# Antibody Fv design against a bacterial RidA family protein

The target is a RidA family protein from Bacteria: MANHDIDFLPDPDPESISSDVAGFGGLLVSTQIPTRADGSLELGDIVEQSECTLQALKTALEKAGSGMDRVLHLTIYLTDMADRAAFNEVYQRFFSKPWPVRAAVGVAALAVPGMRVEVTAMAARV

Starting Fv, numbered sequentially along each chain: VH: EVQLVQSGPELKKPGASVKVSCKASGYTIDNTAINWVRQAPGQGLEWMGWIIGDTGETTYADDFKGRFVFSLDTSVSTAYLQISSLKAEDTAVYYCERFYRRSNWGQGTLVTVSS VL: DIQVTQSPSSLSASVGDRVTITCITSTDIYYSLNWYQQKPGKVPKLLISGAAALQPGVPSRFSGSGSGTDFTLTISSLQPEDVATYYCLQYRYKPRTFGQGTKVEIK

Predicted complex (target, then binder):
């Protein structure tokens, strides 16, 4: 069992200390923050940050051979739980039935000032 | 480590064209954006636009629509800036910048346009 | 285009002084502002992204603050190697726009 189906899609920043996606067998895990396609952080309102974060997740999963329709569990970290309704409006543009399992959690802060949302997903490999 | 190495200085006459290259190493060029930034002699920085690595999508600031063209050749990990119909006011240092949360700059390419 | 007004245009200070540079934008850009340093004869270097996130390897005497339309770069204790021109960049709206720059010199 030592030589196993653990693999990684590296972060687009080769100096990062994290991976974009990690896989084990049929399971993929990815954590995303609001990173735009141009690599800058989206630090606008919660709608913009939510769309950017979920788009980054979609892109990462697709590069790993999966997709948003294969997400099993989504953990949603919010710095302000009042933002949850706005996040849910954006979320429904990226997901459809059957819905993934979800947890929405309020946190005191995220890694960067002004960042309002971060997500972690578990997804099925294709 | 990420490196952007630009082509050498160019001396051109008005009306000519120039193509500045920006060769990337230490990362996959199709994963991030390349920004182009102009700095005229003694002046500040001016954002010209970008090319997105994986889609080839370009955006240009208004002053750079038309004569300025960004392109990307992923097979040789190189971004290009082509300037046509060169004018004296195009004299500047042109930088490429890779940005993905961190920023890496090419060394700059001086383009001099004089008669 | 979003106007980005940087002040002062230049300043001269002694080693050890606290230096502040401001950027004011013509519309609300939330936190979408970067700070760059360009030492004489060198290429620009990103110091701070997203208004306040210090880049790796940047000395802790540099800090950024602000949101909305008013932003500040602070050097808590100016050092000789901090002689440079400093630029802010708004990136919320296209086209991205640089401030005019602030030249910092030692007295």
């Amino acid at each position: 069992m030592a030589n196993h189906d653990i693999d990684f899609l590296p972060d687009p920043d080769p100096e990062s200390i994290s991976s974009d996606v990690a896989g084990f067998g049929g399971l993929l895990v990815s954590t995303q923050i609001p990173t735009r396609a141009d690599g800058s952080l989206e630090l606008g309102d919660i709608v913009e940050q939510s769309e950017c974060t979920l788009q980054a997740l979609k892109t990462a999963l697709e590069k790993a051979g999966s997709g948003m329709d294969r997400v099993l569990h989504l953990t949603i970290y919010l710095t302000d739980m009042a933002d949850r309704a706005a996040f849910n409006e954006v979320y429904q543009r990226f997901f459809s039935k059957p819905w993934p399992v979800r947890a929405a959690v309020g946190v005191a802060a995220l890694a960067v000032p002004g960042m309002r949302v971060e997500v972690t997903a578990m997804a099925a490999r294709v | 480590e990420v490196q952007l190495v630009q082509s050498g200085p160019e001396l051109k006459k008005p009306g000519a064209s120039v193509k500045v290259s920006c060769k990337a190493s230490g990362y996959t060029i199709d994963n991030t954006a390349i920004n182009w930034v102009r700095q005229a002699p003694g002046q500040g920085l001016e954002w010209m636009g970008w090319i997105i690595g994986d889609t080839g999508e370009t955006t240009y600031a208004d002053d750079f629509k038309g004569r300025f063209v960004f392109s990307l050749d992923t097979s040789v990990s190189t971004a290009y800036l082509q300037i046509s119909s060169l004018k004296a006011e195009d004299t500047a240092v042109y930088y490429c910048e890779r940005f993905y949360r961190r920023s890496n700059w090419g060394q700059g390419t001086l383009v001099t346009v004089s008669s | 285009d979003i106007q980005v007004t940087q002040s002062p245009s230049s300043l001269s200070a002694s080693v050890g002084d606290r230096v502040t540079i401001t950027c004011i934008t013509s519309t609300d850009i939330y936190y979408s502002l970067n700070w760059y340093q360009q030492k004489p004869g060198k290429v620009p270097k990103l110091l701070i992204s997203g208004a306040a996130a210090l880049q790796p390897g940047v000395p802790s005497r540099f800090s950024g603050s602000g949101s909305g339309t008013d932003f500040t770069l602070t050097i808590s204790s100016l050092q000789p190697e901090d002689v440079a021109t400093y630029y802010c960049l708004q990136y919320r709206y296209k086209p991205r726009t640089f401030g005019q720059g602030t030249k910092v010199e030692i007295k």

All structures and binding outcomes described here were computed, and none was measured in an assay.

## CDR-H3, CDR-L3 and acidic target residues

The first variant combined heavy-chain T32A and R102I with light-chain S32I and R92V, and was predicted to be severely damaging. The starting design remained the incumbent. In it, heavy-chain R102 formed salt bridges with target D13 and E15, and light-chain R92 with target E42 and E48, while the threonine and serine only grazed the target. The variant could not be placed reliably, so its contacts were unknown. Replacing arginines with hydrocarbon side chains beside acidic residues was a plausible cause, although no mutation was isolated.

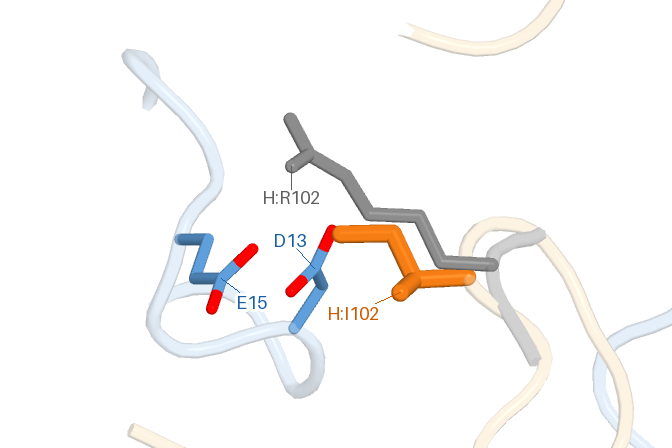
Heavy-chain R102I is overlaid on the earlier pose near target D13 and E15, with the old side chain gray, the new one orange and target residues blue. Here and below, any dashes link polar atoms that lie close in one sampled model; some don't hold up in repeat predictions, and the text doesn't count them.

Light-chain R92K ranked better and became the incumbent. The lysine kept the salt bridges to target E42 and E48 and added a backbone hydrogen bond to target R36, though its charge also lay near that arginine. Its slimmer tip may have let CDR-L3 settle more closely without giving up the attraction to the glutamates.

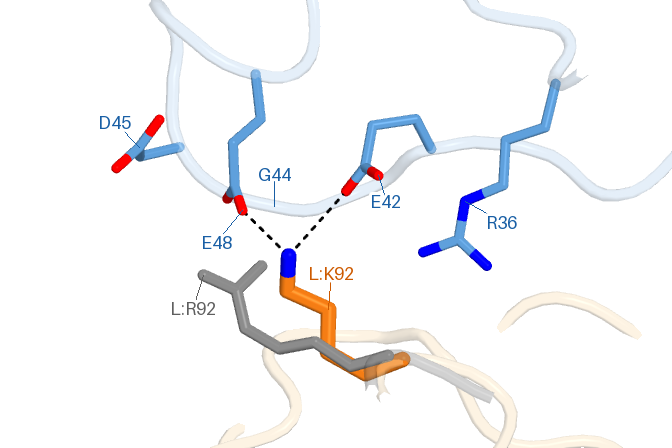
Light-chain R92K is shown with target R36, E42, G44, D45 and E48.

## CDR-H1 and CDR-H2

Heavy-chain N31D was predicted to be tolerated, with no clear gain, and was not kept. The asparagine had brushed target P12 and K63, whereas the aspartate rested against P12. Its new charge found no salt-bridge partner in this model.

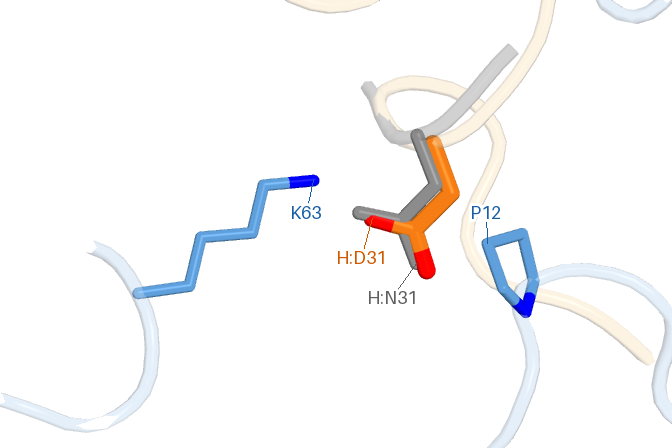
Heavy-chain N31D is shown with target P12 and K63.

With heavy-chain I52L, the ranking was essentially unchanged and the incumbent stayed. Isoleucine and leucine both lay against target A37 and D38, suggesting that this CDR-H2 contact was indifferent to where the side chain branched.

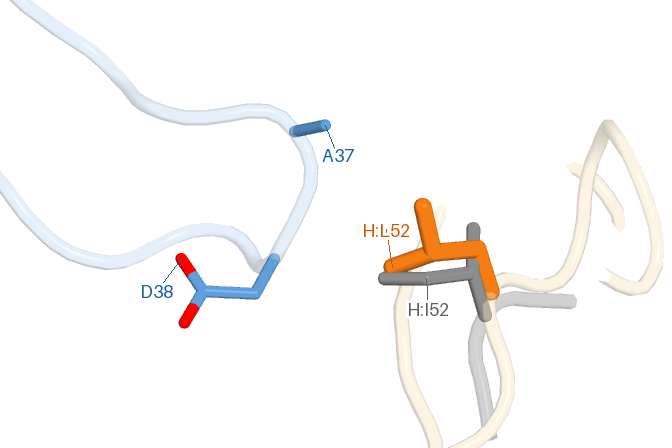
Heavy-chain I52L is shown with target A37 and D38.

## CDR-H3 and the light-chain loops

Pairing heavy-chain Y100H with light-chain Y31D gave a variant that ranked far worse and was dropped. Heavy-chain Y100 had spanned target P12, D13, T35 and G39, but the smaller histidine reached only G39. Light-chain Y31 had covered target L43 and G114, and the aspartate retained just L43, placing a charge beside a hydrophobic side chain. The backbone hydrogen bond from light-chain K92 to target R36 also disappeared. Reduced surface coverage probably mattered, but the blame could not be divided between the mutations.

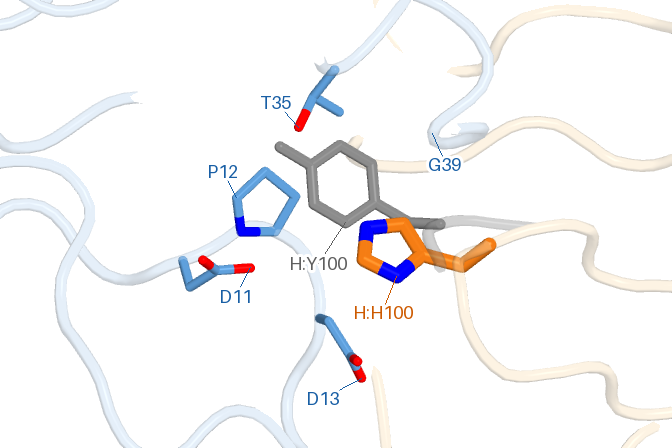
Heavy-chain Y100H is shown with target D11, P12, D13, T35 and G39.

The light-chain set Y31F, S32T, K92G and R96H was predicted to be highly damaging and was discarded. No dependable model of the complex emerged. The CDR-L1 mutations were chemically modest, while those in CDR-L3 removed the lysine paired with target E42 and E48 and replaced the arginine paired with target D38. Glycine has no side chain and histidine is mostly uncharged at neutral pH, so lost charge pairing was a reasonable but unproven explanation.

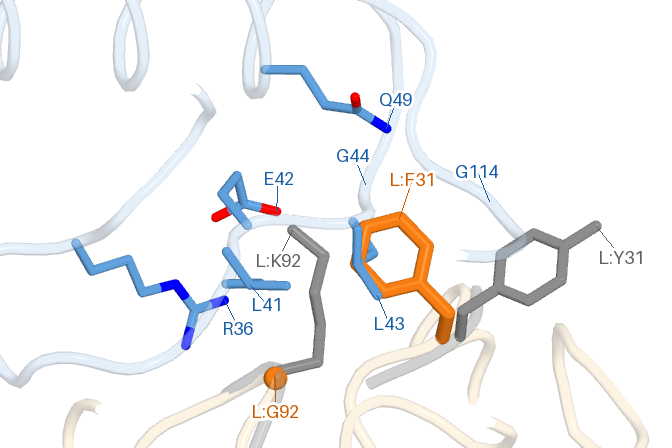
Light-chain Y31F and K92G are overlaid on the earlier pose with target R36, L41, E42, L43, G44, Q49 and G114.

Light-chain A53L and R96K together were predicted to be advantageous, and both entered the incumbent. The alanine in CDR-L2 had made no consistent contact, while the leucine just reached target V112. At position 96, lysine preserved the salt bridge to target D38. These small contact differences did not clearly explain the gain, but they showed that lysine could fill the arginine's role.

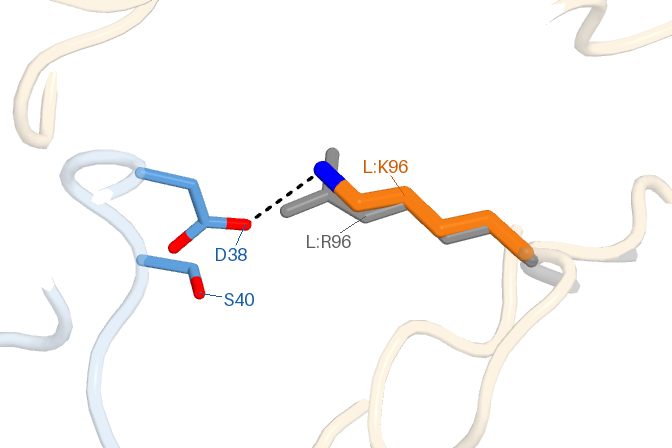
Light-chain R96K is shown with target D38 and S40.

## The heavy chain along the target's N-terminal loop

A variant carrying heavy-chain D54Q and R101F ranked worse and was set aside. Heavy-chain D54 had formed a salt bridge with target K63, which the neutral glutamine merely skimmed, along with target T59. Heavy-chain R101 had paired with target D11, lain against I33 and hydrogen-bonded to T35. Phenylalanine kept only the backbone-to-backbone hydrogen bond with target G39. An aromatic ring supplies neither the charge nor the hydrogen-bond donors of arginine, though either mutation could have contributed to the decline.

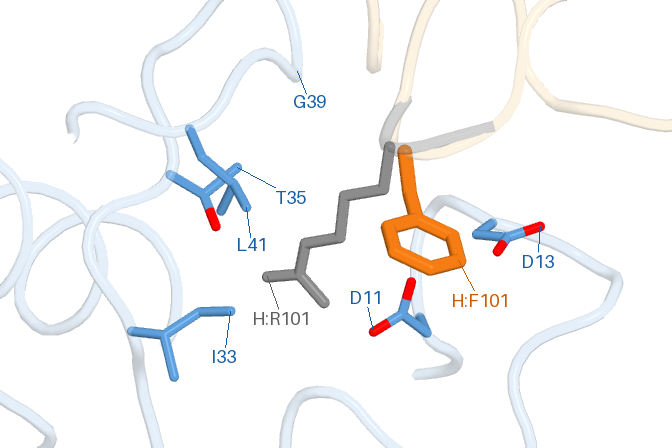
Heavy-chain R101F is shown with target D11, D13, I33, T35, G39 and L41.

Heavy-chain Y27N with R98L was predicted to be damaging, leaving the incumbent in place. The tyrosine had leaned on target P14, and the arginine had donated a hydrogen bond to the backbone of target P12. Neither replacement held a lasting contact. Aromatic rings stack well on proline and leucine has no side-chain donor, so the variant probably loosened the hold on this loop.

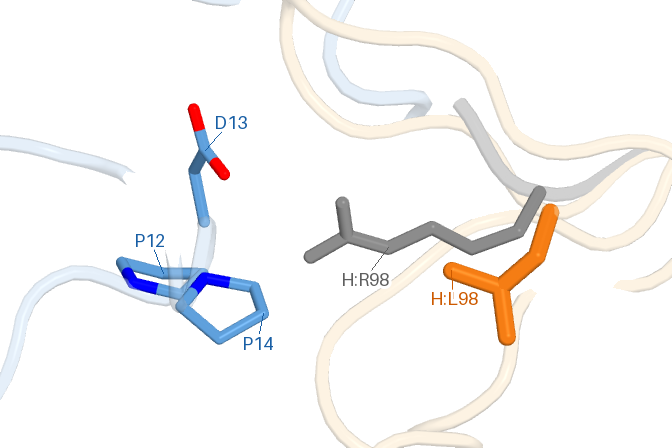
Heavy-chain R98L is shown with target P12, D13 and P14.

## Around target S40, L43 and P113

Heavy-chain F99L, combined with light-chain Y30K, Y31M and S32M, ranked better, and the whole set was carried forward. Light-chain M31 stayed against target L43 and touched P113 in place of G114. Light-chain M32 settled onto target E42 and L43, where serine had only grazed L41 and L43. Nearby, light-chain L53 now sat against target V112 and P113, and light-chain Y91 against target L41.

Other contacts receded. Heavy-chain L99 kept target S40 but not G39, and light-chain K30 only brushed target L43 and G44, where tyrosine had covered G44 and D45. Heavy-chain R98 lost its hydrogen bond to target P12. Light-chain K92 lost both its salt bridge to target E42 and its unfavorable closeness to R36. A better fit of flexible, nonpolar side chains around target L43 and P113 may have outweighed the losses, but no single mutation could be credited.

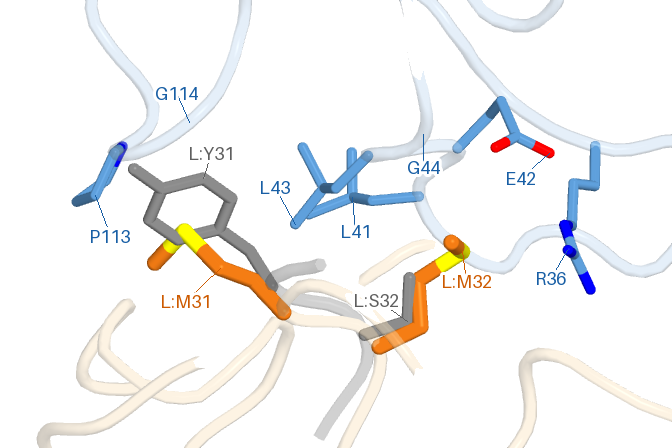
Light-chain Y31M and S32M are shown with target R36, L41, E42, L43, G44, P113 and G114.

## Target K63 and the stretch from R36 to L41

On this new incumbent, heavy-chain N31D was predicted to be neutral and was not adopted. Where asparagine had made only glancing contacts, aspartate rested on target P12 and formed a salt bridge with K63. However, heavy-chain D54 lost its own bridge to that lysine. Heavy-chain R98 regained its hydrogen bond to the target P12 backbone, while heavy-chain R102 lost one to the target E15 backbone. The contacts appeared to have been traded with no net benefit.

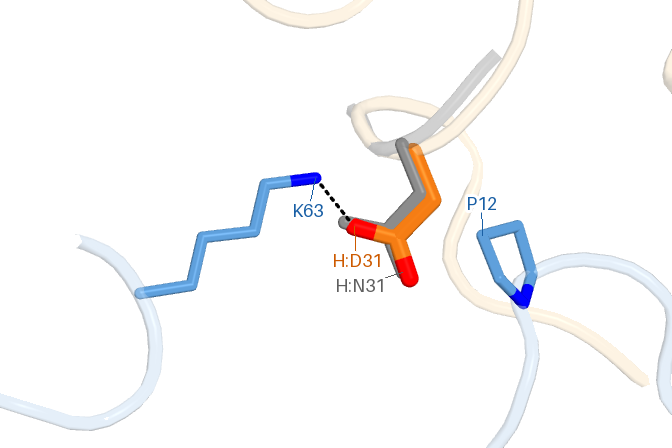
Heavy-chain N31D is shown beside target P12 and K63.

Light-chain Y91K ranked far worse and was rejected. The tyrosine had lain against target S40 and L41 and hydrogen-bonded to the L41 backbone. Lysine retained only the backbone hydrogen bond to target R36. Heavy-chain L99 also lost target S40, light-chain M31 lost target L43, and heavy-chain R102 lost its bond to the target E15 backbone. Gains elsewhere, including a salt bridge from light-chain K92 to target E48, did not compensate. As a lone mutation, this was direct evidence for the position's importance, probably because the ring and its hydroxyl seated the target loop.

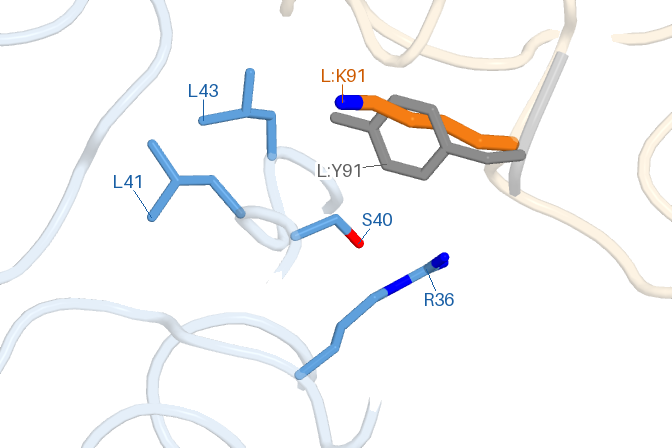
Light-chain Y91K is shown with target R36, S40, L41 and L43.

Heavy-chain N31D and I52L in combination were predicted to be tolerated without improvement, so neither was retained. The aspartate again contacted target P12 and took over K63 from heavy-chain D54, and heavy-chain R98 recovered its bond to target P12. Leucine touched target A37 as well as D38, which isoleucine already contacted. The result matched the neutral behavior of each mutation alone.

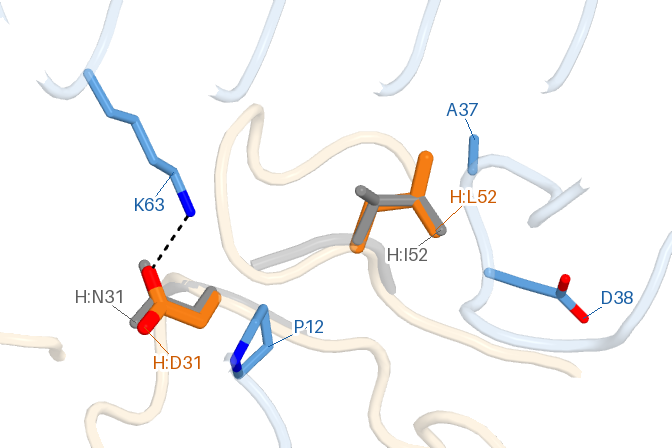
Heavy-chain N31D and I52L are shown with target P12, A37, D38 and K63.

## CDR-H2 and the CDR-H3 arginines

Heavy-chain W50R, R98M, R101V and R102H were jointly predicted to be severely damaging, and the incumbent stood. The variant's position on the target could not be established. The mutations removed the tryptophan against target D38, an arginine lightly touching target P12 through P14, and the arginines paired with target D11, D13 and E15. Stripping positive charge from CDR-H3 probably suited this acidic loop poorly, though the individual effects were unresolved.

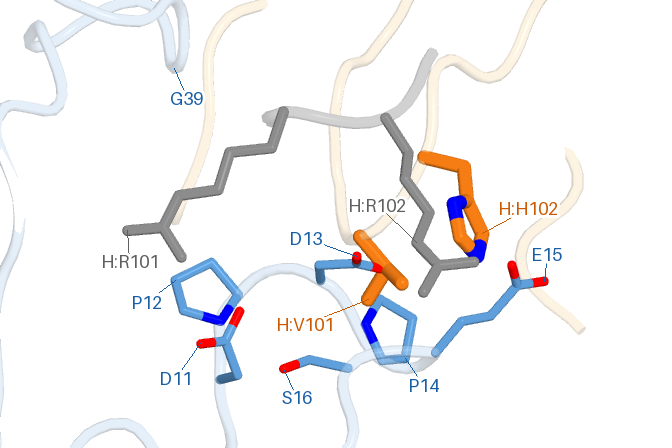
Heavy-chain R101V and R102H are overlaid on the earlier pose with target D11, P12, D13, P14, E15, S16 and G39.

## The resulting interface

The best design carried heavy-chain F99L and light-chain Y30K, Y31M, S32M, A53L, R92K and R96K. It ranked far better than the start, and its interface was predicted with confidence.

Its sequence was: VH: EVQLVQSGPELKKPGASVKVSCKASGYTIDNTAINWVRQAPGQGLEWMGWIIGDTGETTYADDFKGRFVFSLDTSVSTAYLQISSLKAEDTAVYYCERLYRRSNWGQGTLVTVSS VL: DIQVTQSPSSLSASVGDRVTITCITSTDIKMMLNWYQQKPGKVPKLLISGAALLQPGVPSRFSGSGSGTDFTLTISSLQPEDVATYYCLQYKYKPKTFGQGTKVEIK

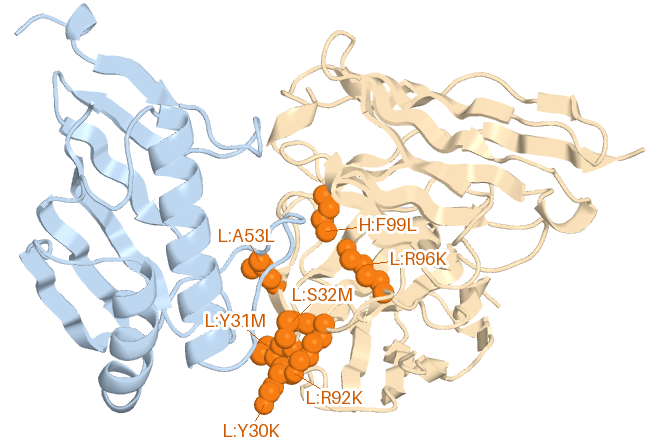
The final complex is shown with the target pale blue, the binder pale orange and side chains that differ from the start as orange spheres.

## What the predictions favor

The predictions favored positive side chains facing the target's acidic loops: arginines at heavy-chain 101 and 102 for D11, D13 and E15, and lysine at light-chain 96 for D38. Lysine was also preferred to arginine at light-chain 92, although its salt bridges did not persist. Target K63 appeared to need no acidic partner beyond heavy-chain D54.

Light-chain Y91, against target S40 and L41, had the clearest support as an aromatic to preserve. Heavy-chain Y100 and Y27, covering target P12 and P14, were supported only by paired mutations. Around target L43, V112 and P113, the favored designs used nonpolar side chains, with methionines at light-chain 31 and 32 and leucine at 53.

The models argued against lysine at light-chain 91, against combinations that removed salt-bridging charges, and against combinations that exchanged contacting tyrosines for smaller polar residues.